The target is an antibiotic biosynthesis monooxygenase from Streptomyces, and the sequence shown may be only one domain of it. The binder is a nanobody, a single antibody domain that contacts its target mainly through three loops, CDR1, CDR2 and CDR3. Both chains are numbered sequentially from their first residue.

Target sequence: MSGDEHDEPVLTLMWEARAGEGRGDDLLAWARPRAAALRSGRTAPLRTELFRAPPDRVLCLTWWRAEEGAELPELPEPPAELSGRAVHRWRFASVEVWDGDSPAGG

Starting binder sequence: QVQLVESGGGLVQAGGSLRLSCAASGITSSINLMAWYRQDPGKQRALVARIYSGGGTYYDDSVKGRFTISRDNAKNTVHLQMNSLKPEDTAVYYCNAFSLSTQKDYWGQGTQVTVSS

Co-folded model of the target and the binder:
Amino acid sequence: MSGDEHDEPVLTLMWEARAGEGRGDDLLAWARPRAAALRSGRTAPLRTELFRAPPDRVLCLTWWRAEEGAELPELPEPPAELSGRAVHRWRFASVEVWDGDSPAGG
Amino acid sequence: QVQLVESGGGLVQAGGSLRLSCAASGITSSINLMAWYRQDPGKQRALVARIYSGGGTYYDDSVKGRFTISRDNAKNTVHLQMNSLKPEDTAVYYCNAFSLSTQKDYWGQGTQVTVSS
């Protein structure tokens, strides 16, 4: 079945935001339900991870089965009262994945 | 090797019900996502329903309210309860699982669902 086509690429979207001083927890609380909502659409991420780091930084990574250039759901800019700067956004093509159980070459 | 085995298909009259099951075996990594697709002759597979390991679901508009997807994470089993079946639901149904850690899709062999009027 799948042997007739190339696998669709996996894209990783980075959404990285920094809150105003001392507002990191508020930014995370704002981001959490929005990251969760990405999973409810027809186009939805394969995985979503949400991270925090001091001071006042939140990172959301999402993985998608999609061609480069595809329009994909993204988290919006945070409200101005929470934001310390514009969100940093990048798209990456997933090249290789290893974990502790991965065989060599796989 | 991961294998997905579907069961529960068959012939049923319109208005009837079927429950599809899919058991995944040989799993060495967590399965982020399980889904059911359908395929009509000469067409590409189309998503019917999807479920994340945490329980979030999605349904194609044509099946909302009639079909229910569920999964048992401990057994890596996914089910599709198909109620109020219509002749338009006739298709081969495929189980799908995706593992982000291997970046591989796993597919079952398919099970035929035929709904007679």

The site combines a greasy patch with a good deal of positive charge. Strand residues V10, L46 and W63 supply the nonpolar surface, with the arginines R47 and R65 beside them. R39 and S40 end a helix, and the loop after it, G41 to P45, exposes backbone groups as well as R42. A second loop, S94 to V97, borders the site, and the acidic residues D7, E8 and D99 lie around it.

In the starting binder, L33 of CDR1 and F98 of CDR3 pack on L46, while L100 of CDR3 covers R47 and W63. From CDR2, R50 hydrogen-bonds to the backbone of the 39–42 segment, and Y52 packs on R39. Every structure described here is modelled, and every effect on binding is a computed estimate, not an experimental result.

The first design carries Y58E+D105E. Y58, in CDR2, packs on G41 and R42 of the target; D105, late in CDR3, forms a salt bridge with R65. Together the mutations are predicted to weaken binding to the target, so the starting binder remains the incumbent. Neither glutamate is placed with confidence, so the contacts cannot explain the loss or divide it between the two.

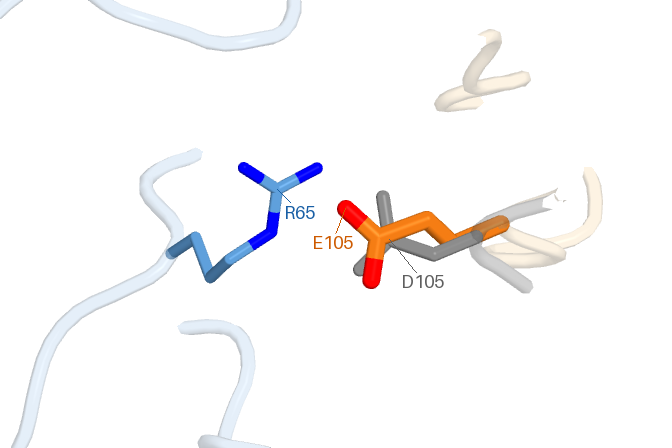
Close-up of D105E near target residue R65, with the old side chain in gray, the new one in orange and the target in blue; the variant is laid onto the earlier design's pose. Here and below, any dashes link polar atoms that lie close in one sampled model; a bond that most other predictions lack is treated as absent in the text.

The second design returns to D105 and its salt bridge with R65, this time with D105I alone. The binder carrying D105I is predicted to outperform the running best by a wide margin, and it becomes the incumbent. I105 packs on V10, L46 and R65, and neighbouring F98 and Q103 gain contacts with W63. The likely reason is that a nonpolar side chain suits the greasy surface of V10 and L46, which here outweighs the lost salt bridge.

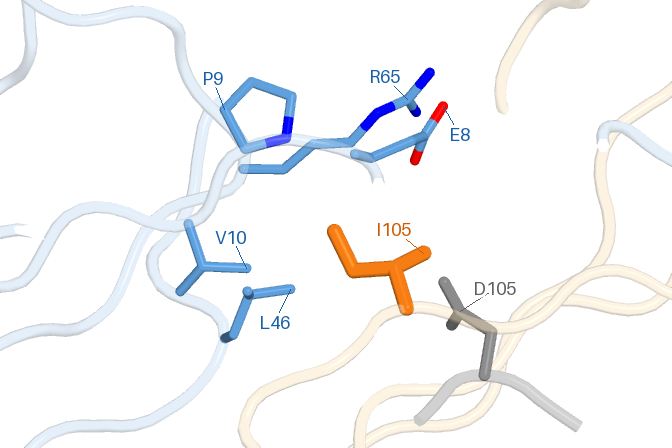
Close-up of D105I beside target residues E8, P9, V10, L46 and R65.

Y58W+F98N follows. Y58 still packs on G41 and R42, and F98, at the start of the contacting stretch of CDR3, packs on V10, L46 and W63. Introducing the pair into the binder is predicted to raise its affinity for the target, and both mutations are carried forward. W58 keeps the contacts of the tyrosine. N98 gives up V10 and W63 but packs on L46 and R65 and hydrogen-bonds to R65, a polar partner that phenylalanine could not satisfy. The pose also shifts, bringing N32 and L100 onto L46, so the gain cannot be assigned to either mutation.

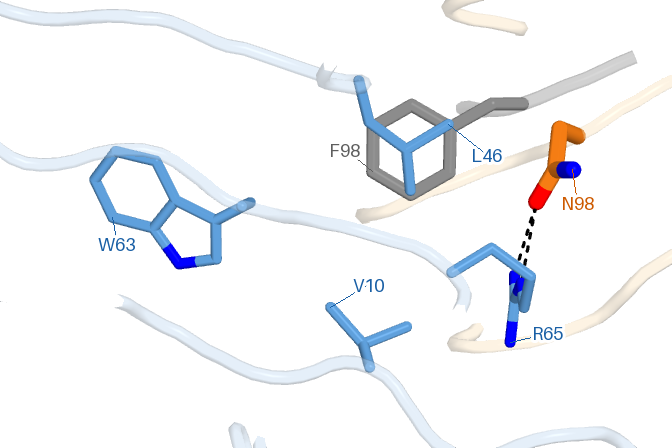
Close-up of F98N with target residues V10, L46, W63 and R65.

K104R tests a charged position in CDR3. K104 forms a salt bridge with the target's D7, and its backbone hydrogen-bonds to R65. The mutation is predicted to leave binding to the target about unchanged, and the incumbent keeps its lysine. R104 retains the backbone bond but not the salt bridge, which suggests that the contact with D7 contributes little.

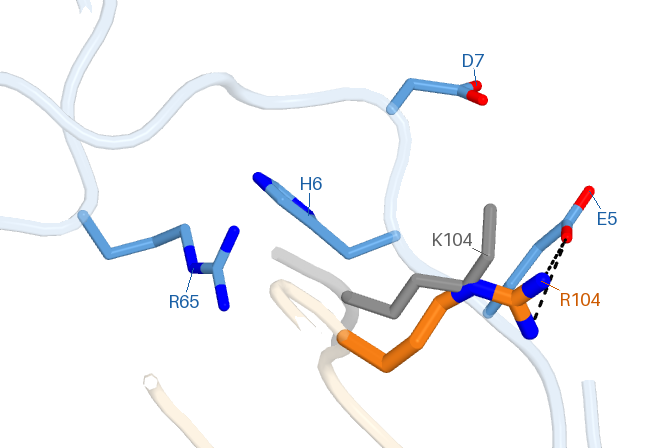
Close-up of K104R near target residues E5, H6, D7 and R65.

The following design combines T28Y+S29V+L33Y+Y52H. In CDR1, T28 and S29 only graze D101 of the target, while L33 packs on L46. In CDR2, Y52 packs on R39 and P45, and its side chain hydrogen-bonds to the backbone of P45. The binder with all four mutations is predicted to fall far short of the running best, and it is set aside. Y28 now reaches P103, V29 has no stable contact, Y33 stays on L46, and H52 keeps the contacts of the tyrosine. N32 loses its hold on L46, but these changes do not clearly account for so large a drop, and no single mutation can be blamed.

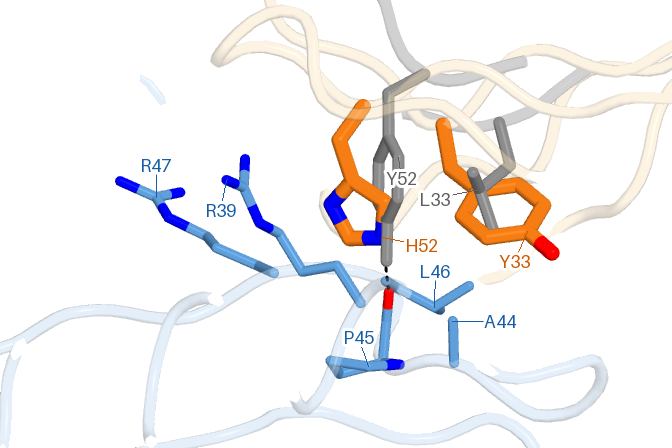
Close-up of Y52H and L33Y around target residues R39, A44, P45, L46 and R47.

Q103R is a single change in CDR3. Q103 hydrogen-bonds to R65 through its backbone, while its side chain packs on S94 and hydrogen-bonds to it. Introducing Q103R into the binder is predicted to raise its affinity for the target, and the design becomes the incumbent. The backbone bond to R65 survives, and the new side chain packs on S94, V95 and V97 and hydrogen-bonds to the backbone of V95. Arginine's greater length probably lets it cover more of this loop.

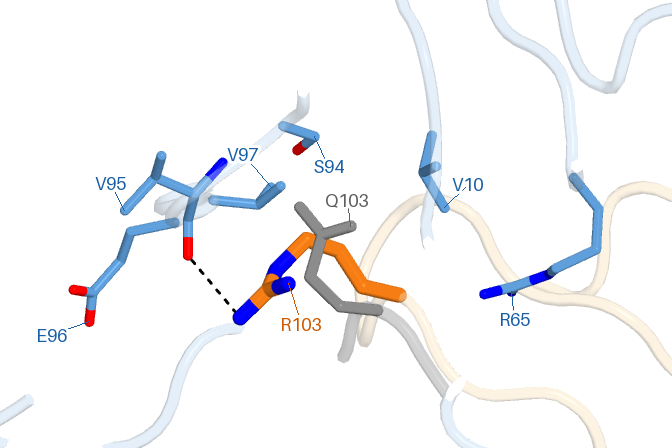
Close-up of Q103R along target residues V10, R65, S94, V95, E96 and V97.

Four mutations enter together in S29L+N32D+G56N+I105E. S29 hardly meets D101; N32 packs on L46 and hydrogen-bonds to its backbone; G56, in CDR2, has no steady contact; and I105 packs on R65. The combination is predicted to strengthen binding to the target, and all four changes are kept. L29 finds no steady partner, and D32 only skims L46 and R47. N56 packs on R39, while E105 stays on R65, though close to the like-charged E8. Elsewhere, R50 regains its bond to the backbone of R42, and W58 gains one to the backbone of S40. An acidic side chain beside R65 is chemically reasonable, but the set does not show which mutation helps.

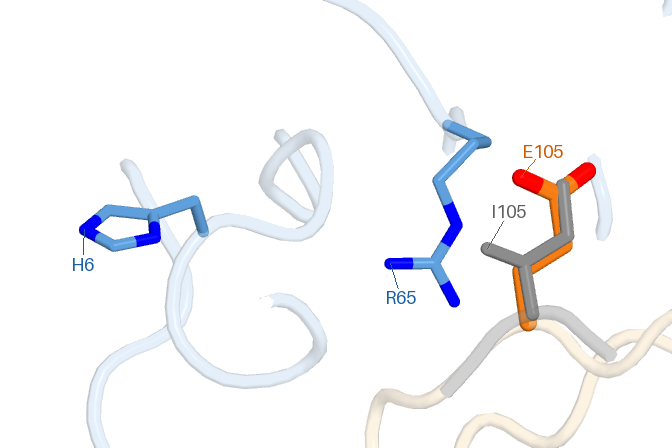
Close-up of I105E near target residues H6 and R65.

L29P+D32Y+Y52W+L100Y alters all three loops. L29 has no steady contact and D32 only a faint one with L46 and R47. Y52 packs on R39 and L46 and bonds to the backbone of P45, while L100 packs on L46, R47 and W63. The binder carrying these four mutations is predicted to underperform the running best by a wide margin, and the incumbent stands. None of the new side chains is placed reliably, so the cause remains open.

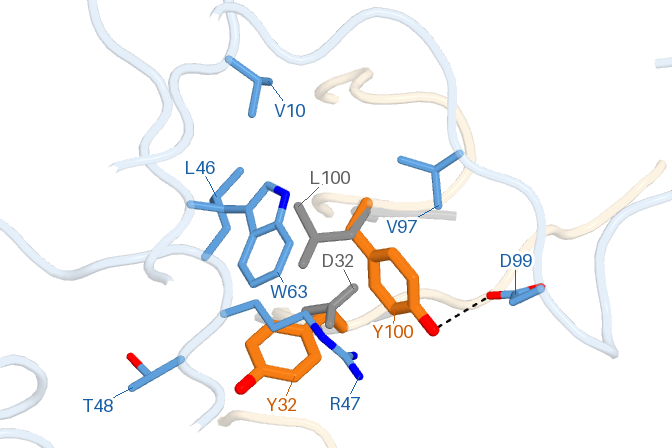
Close-up of L100Y and D32Y near target residues V10, L46, R47, T48, W63, V97 and D99.

Y52N+W58Y changes two aromatic residues of CDR2. Y52 makes the contacts just described with R39, L46 and P45; W58 packs on G41 and R42 and hydrogen-bonds to the backbone of S40. Introducing both mutations is predicted to lower the binder's affinity for the target, and neither is retained. N52 scarcely reaches R39. Y58 still packs on G41 and R42 and bonds to R42, but loses S40. The smaller asparagine probably covers too little surface, although the share of each mutation is unknown.

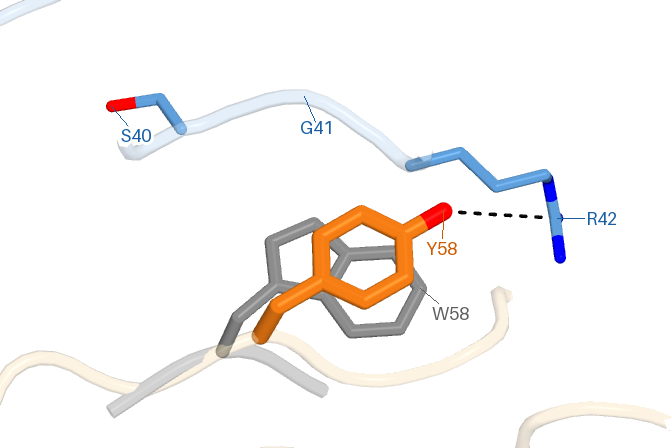
Close-up of W58Y with target residues S40, G41 and R42.

L33G isolates the CDR1 residue that packs on L46. This one mutation is predicted to weaken binding to the target severely, and the incumbent keeps L33. G33 makes only a trace of contact with L46. D32 moves onto L46 and Y52 shifts towards A44, losing its contacts with R39 and P45, while R50 loses its bond to the backbone of R39. Glycine has no side chain with which to fill the space against L46, which plausibly explains much of the loss.

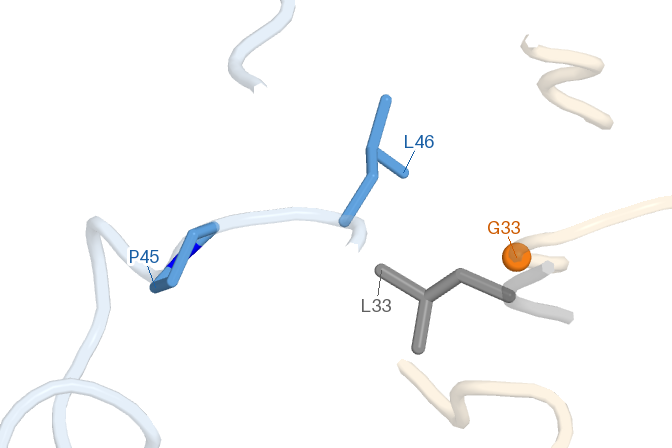
Close-up of L33G at target residues P45 and L46.

R103V removes the CDR3 arginine. R103 hydrogen-bonds to R65 through its backbone and to the backbone of S94 and V95 through its side chain, and it packs on S94, V95 and V97. The binder carrying R103V is predicted to underperform the running best, so the arginine stays. V103 packs on V10 and V97, but all of those hydrogen bonds disappear. Valine is nonpolar and short, so it can replace only part of what arginine does here.

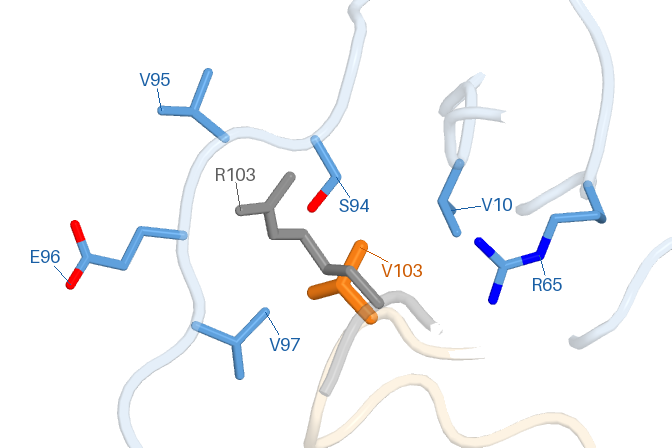
Close-up of R103V along target residues V10, R65, S94, V95, E96 and V97.

Y52D+L100R puts charge at two contact positions. Y52 packs on R39 and L46 and bonds to the backbone of P45; L100 packs on L46, R47 and W63. Introducing the pair is predicted to lower the binder's affinity for the target by a large amount, and the incumbent is unchanged. D52 gains a salt bridge with R39, whereas R100 stays on R47 and W63 but loses L46. Placing R100 close to the like-charged R47 is a probable penalty, though the effects of the two mutations are not separated.

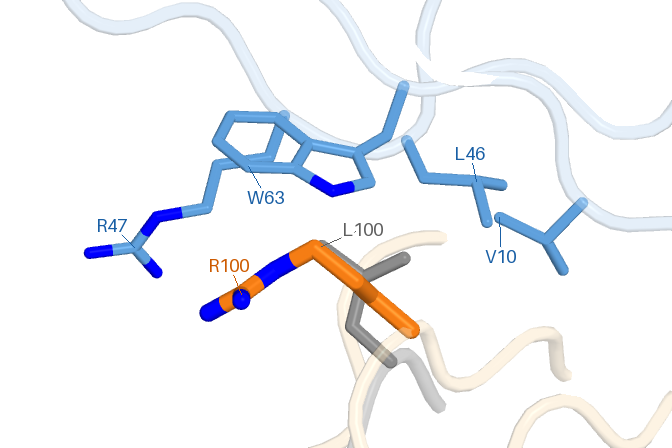
Close-up of L100R around target residues V10, L46, R47 and W63.

T28D+S30N+L33S+S101Y spans CDR1 and CDR3. T28 and S30 have no steady contact, L33 packs on L46, and S101 lightly meets V97 and D99. The combination is predicted to weaken binding to the target greatly, and it is not adopted. D28 and N30 still touch nothing steadily, and S33 hardly meets L46. Y101 packs on D99 and bonds to S102, but the pose shifts and R50 loses its bonds to the backbone of R39, G41 and R42. Loss of the greasy contact at position 33 is a likely contributor, since serine is small and polar.

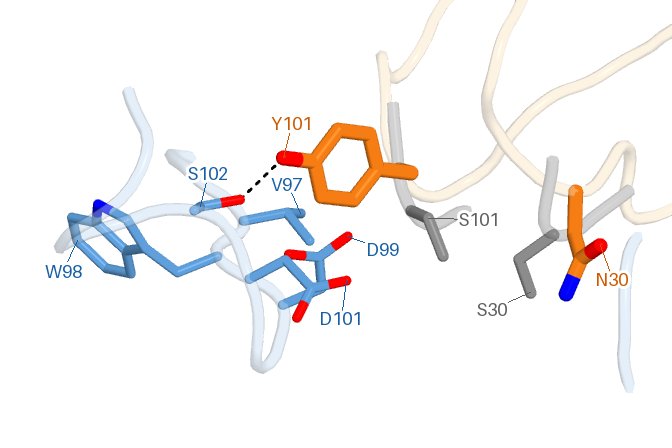
Close-up of S101Y and S30N near target residues V97, W98, D99, D101 and S102.

L29Y replaces a CDR1 leucine that has no steady contact with the target. The binder carrying L29Y is predicted to match the running best closely, and L29 is retained. Y29 packs on D101, S102 and P103, so added contact with this outlying stretch seems to bring little benefit.

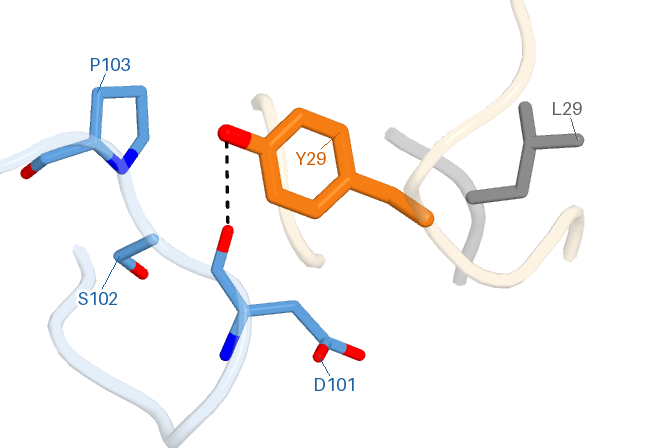
Close-up of L29Y beside target residues D101, S102 and P103.

S101V targets the CDR3 serine that only brushes V97 and D99. Introducing it is predicted to keep the binder's affinity for the target about the same, and the serine remains. V101 makes the same faint contacts, which fits the lack of change.

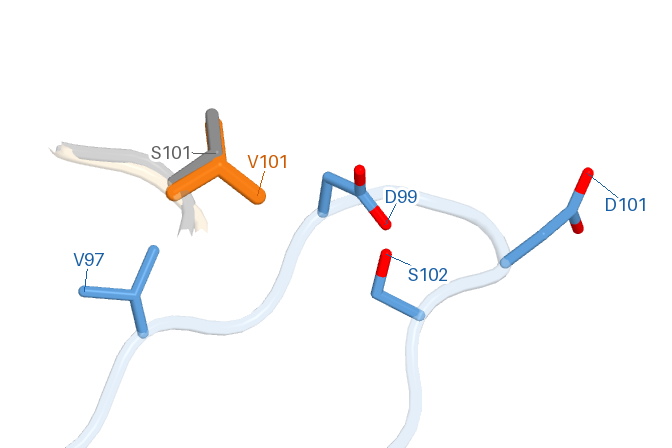
Close-up of S101V near target residues V97, D99, D101 and S102.

S30K adds a positive charge to CDR1 at a serine without steady contact. The mutation is predicted to leave binding to the target about unchanged, and the incumbent again stands. K30 comes close to the like-charged R47 and gains no favourable partner, so there is little reason to expect improvement.

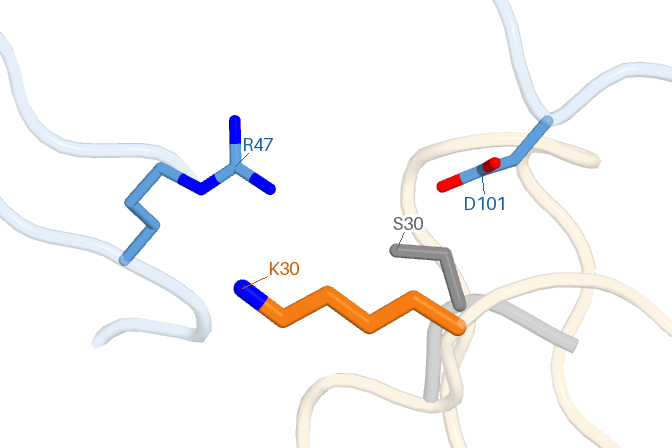
Close-up of S30K near target residues R47 and D101.

The best design overall is therefore the one formed when S29L+N32D+G56N+I105E joined the earlier gains. It differs from the starting binder by S29L, N32D, G56N, Y58W, F98N, Q103R and D105E, and is predicted to bind far better.

Final binder sequence: QVQLVESGGGLVQAGGSLRLSCAASGITLSIDLMAWYRQDPGKQRALVARIYSGGNTWYDDSVKGRFTISRDNAKNTVHLQMNSLKPEDTAVYYCNANSLSTRKEYWGQGTQVTVSS

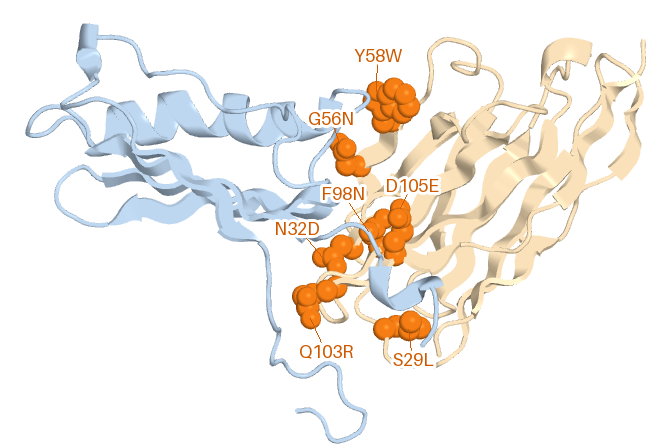
The whole final complex, with the target in pale blue, the binder in pale orange and the side chains that differ from the start as orange spheres.

Taken together, the predictions favor a binder that covers the L46 patch with nonpolar side chains and meets the surrounding polar groups with hydrogen bonds. Position 33 is the clearest case: it wants leucine, since glycine alone is very costly, and tyrosine and serine appear only in combinations that fail badly. Leucine at 100 also suits L46 and W63, although its replacements, tyrosine and arginine, were never tested alone. Position 52 appears to want tyrosine, with the same reservation, because histidine, tryptophan, asparagine and aspartate all arrive in losing combinations.

At 103, a long side chain that can also hydrogen-bond is preferred: arginine surpasses both glutamine and valine in single changes. R50 is never varied, but its bonds to the backbone of R39, G41 and R42 recur in the best design. Tryptophan at 58 and asparagine at 98 belong to a favorable pair, without proof of their separate worth. Position 105 is subtler. Isoleucine clearly improves on aspartate, yet glutamate enters with a later favorable set, so either a greasy or an acidic residue may serve beside R65, depending on its surroundings.

The predictions advise against shrinking residue 33 and urge caution about placing positive charge near R47. Positions 29, 30, 101 and 104 tolerate the single changes tried, so they offer room for variation but little evidence of further gain.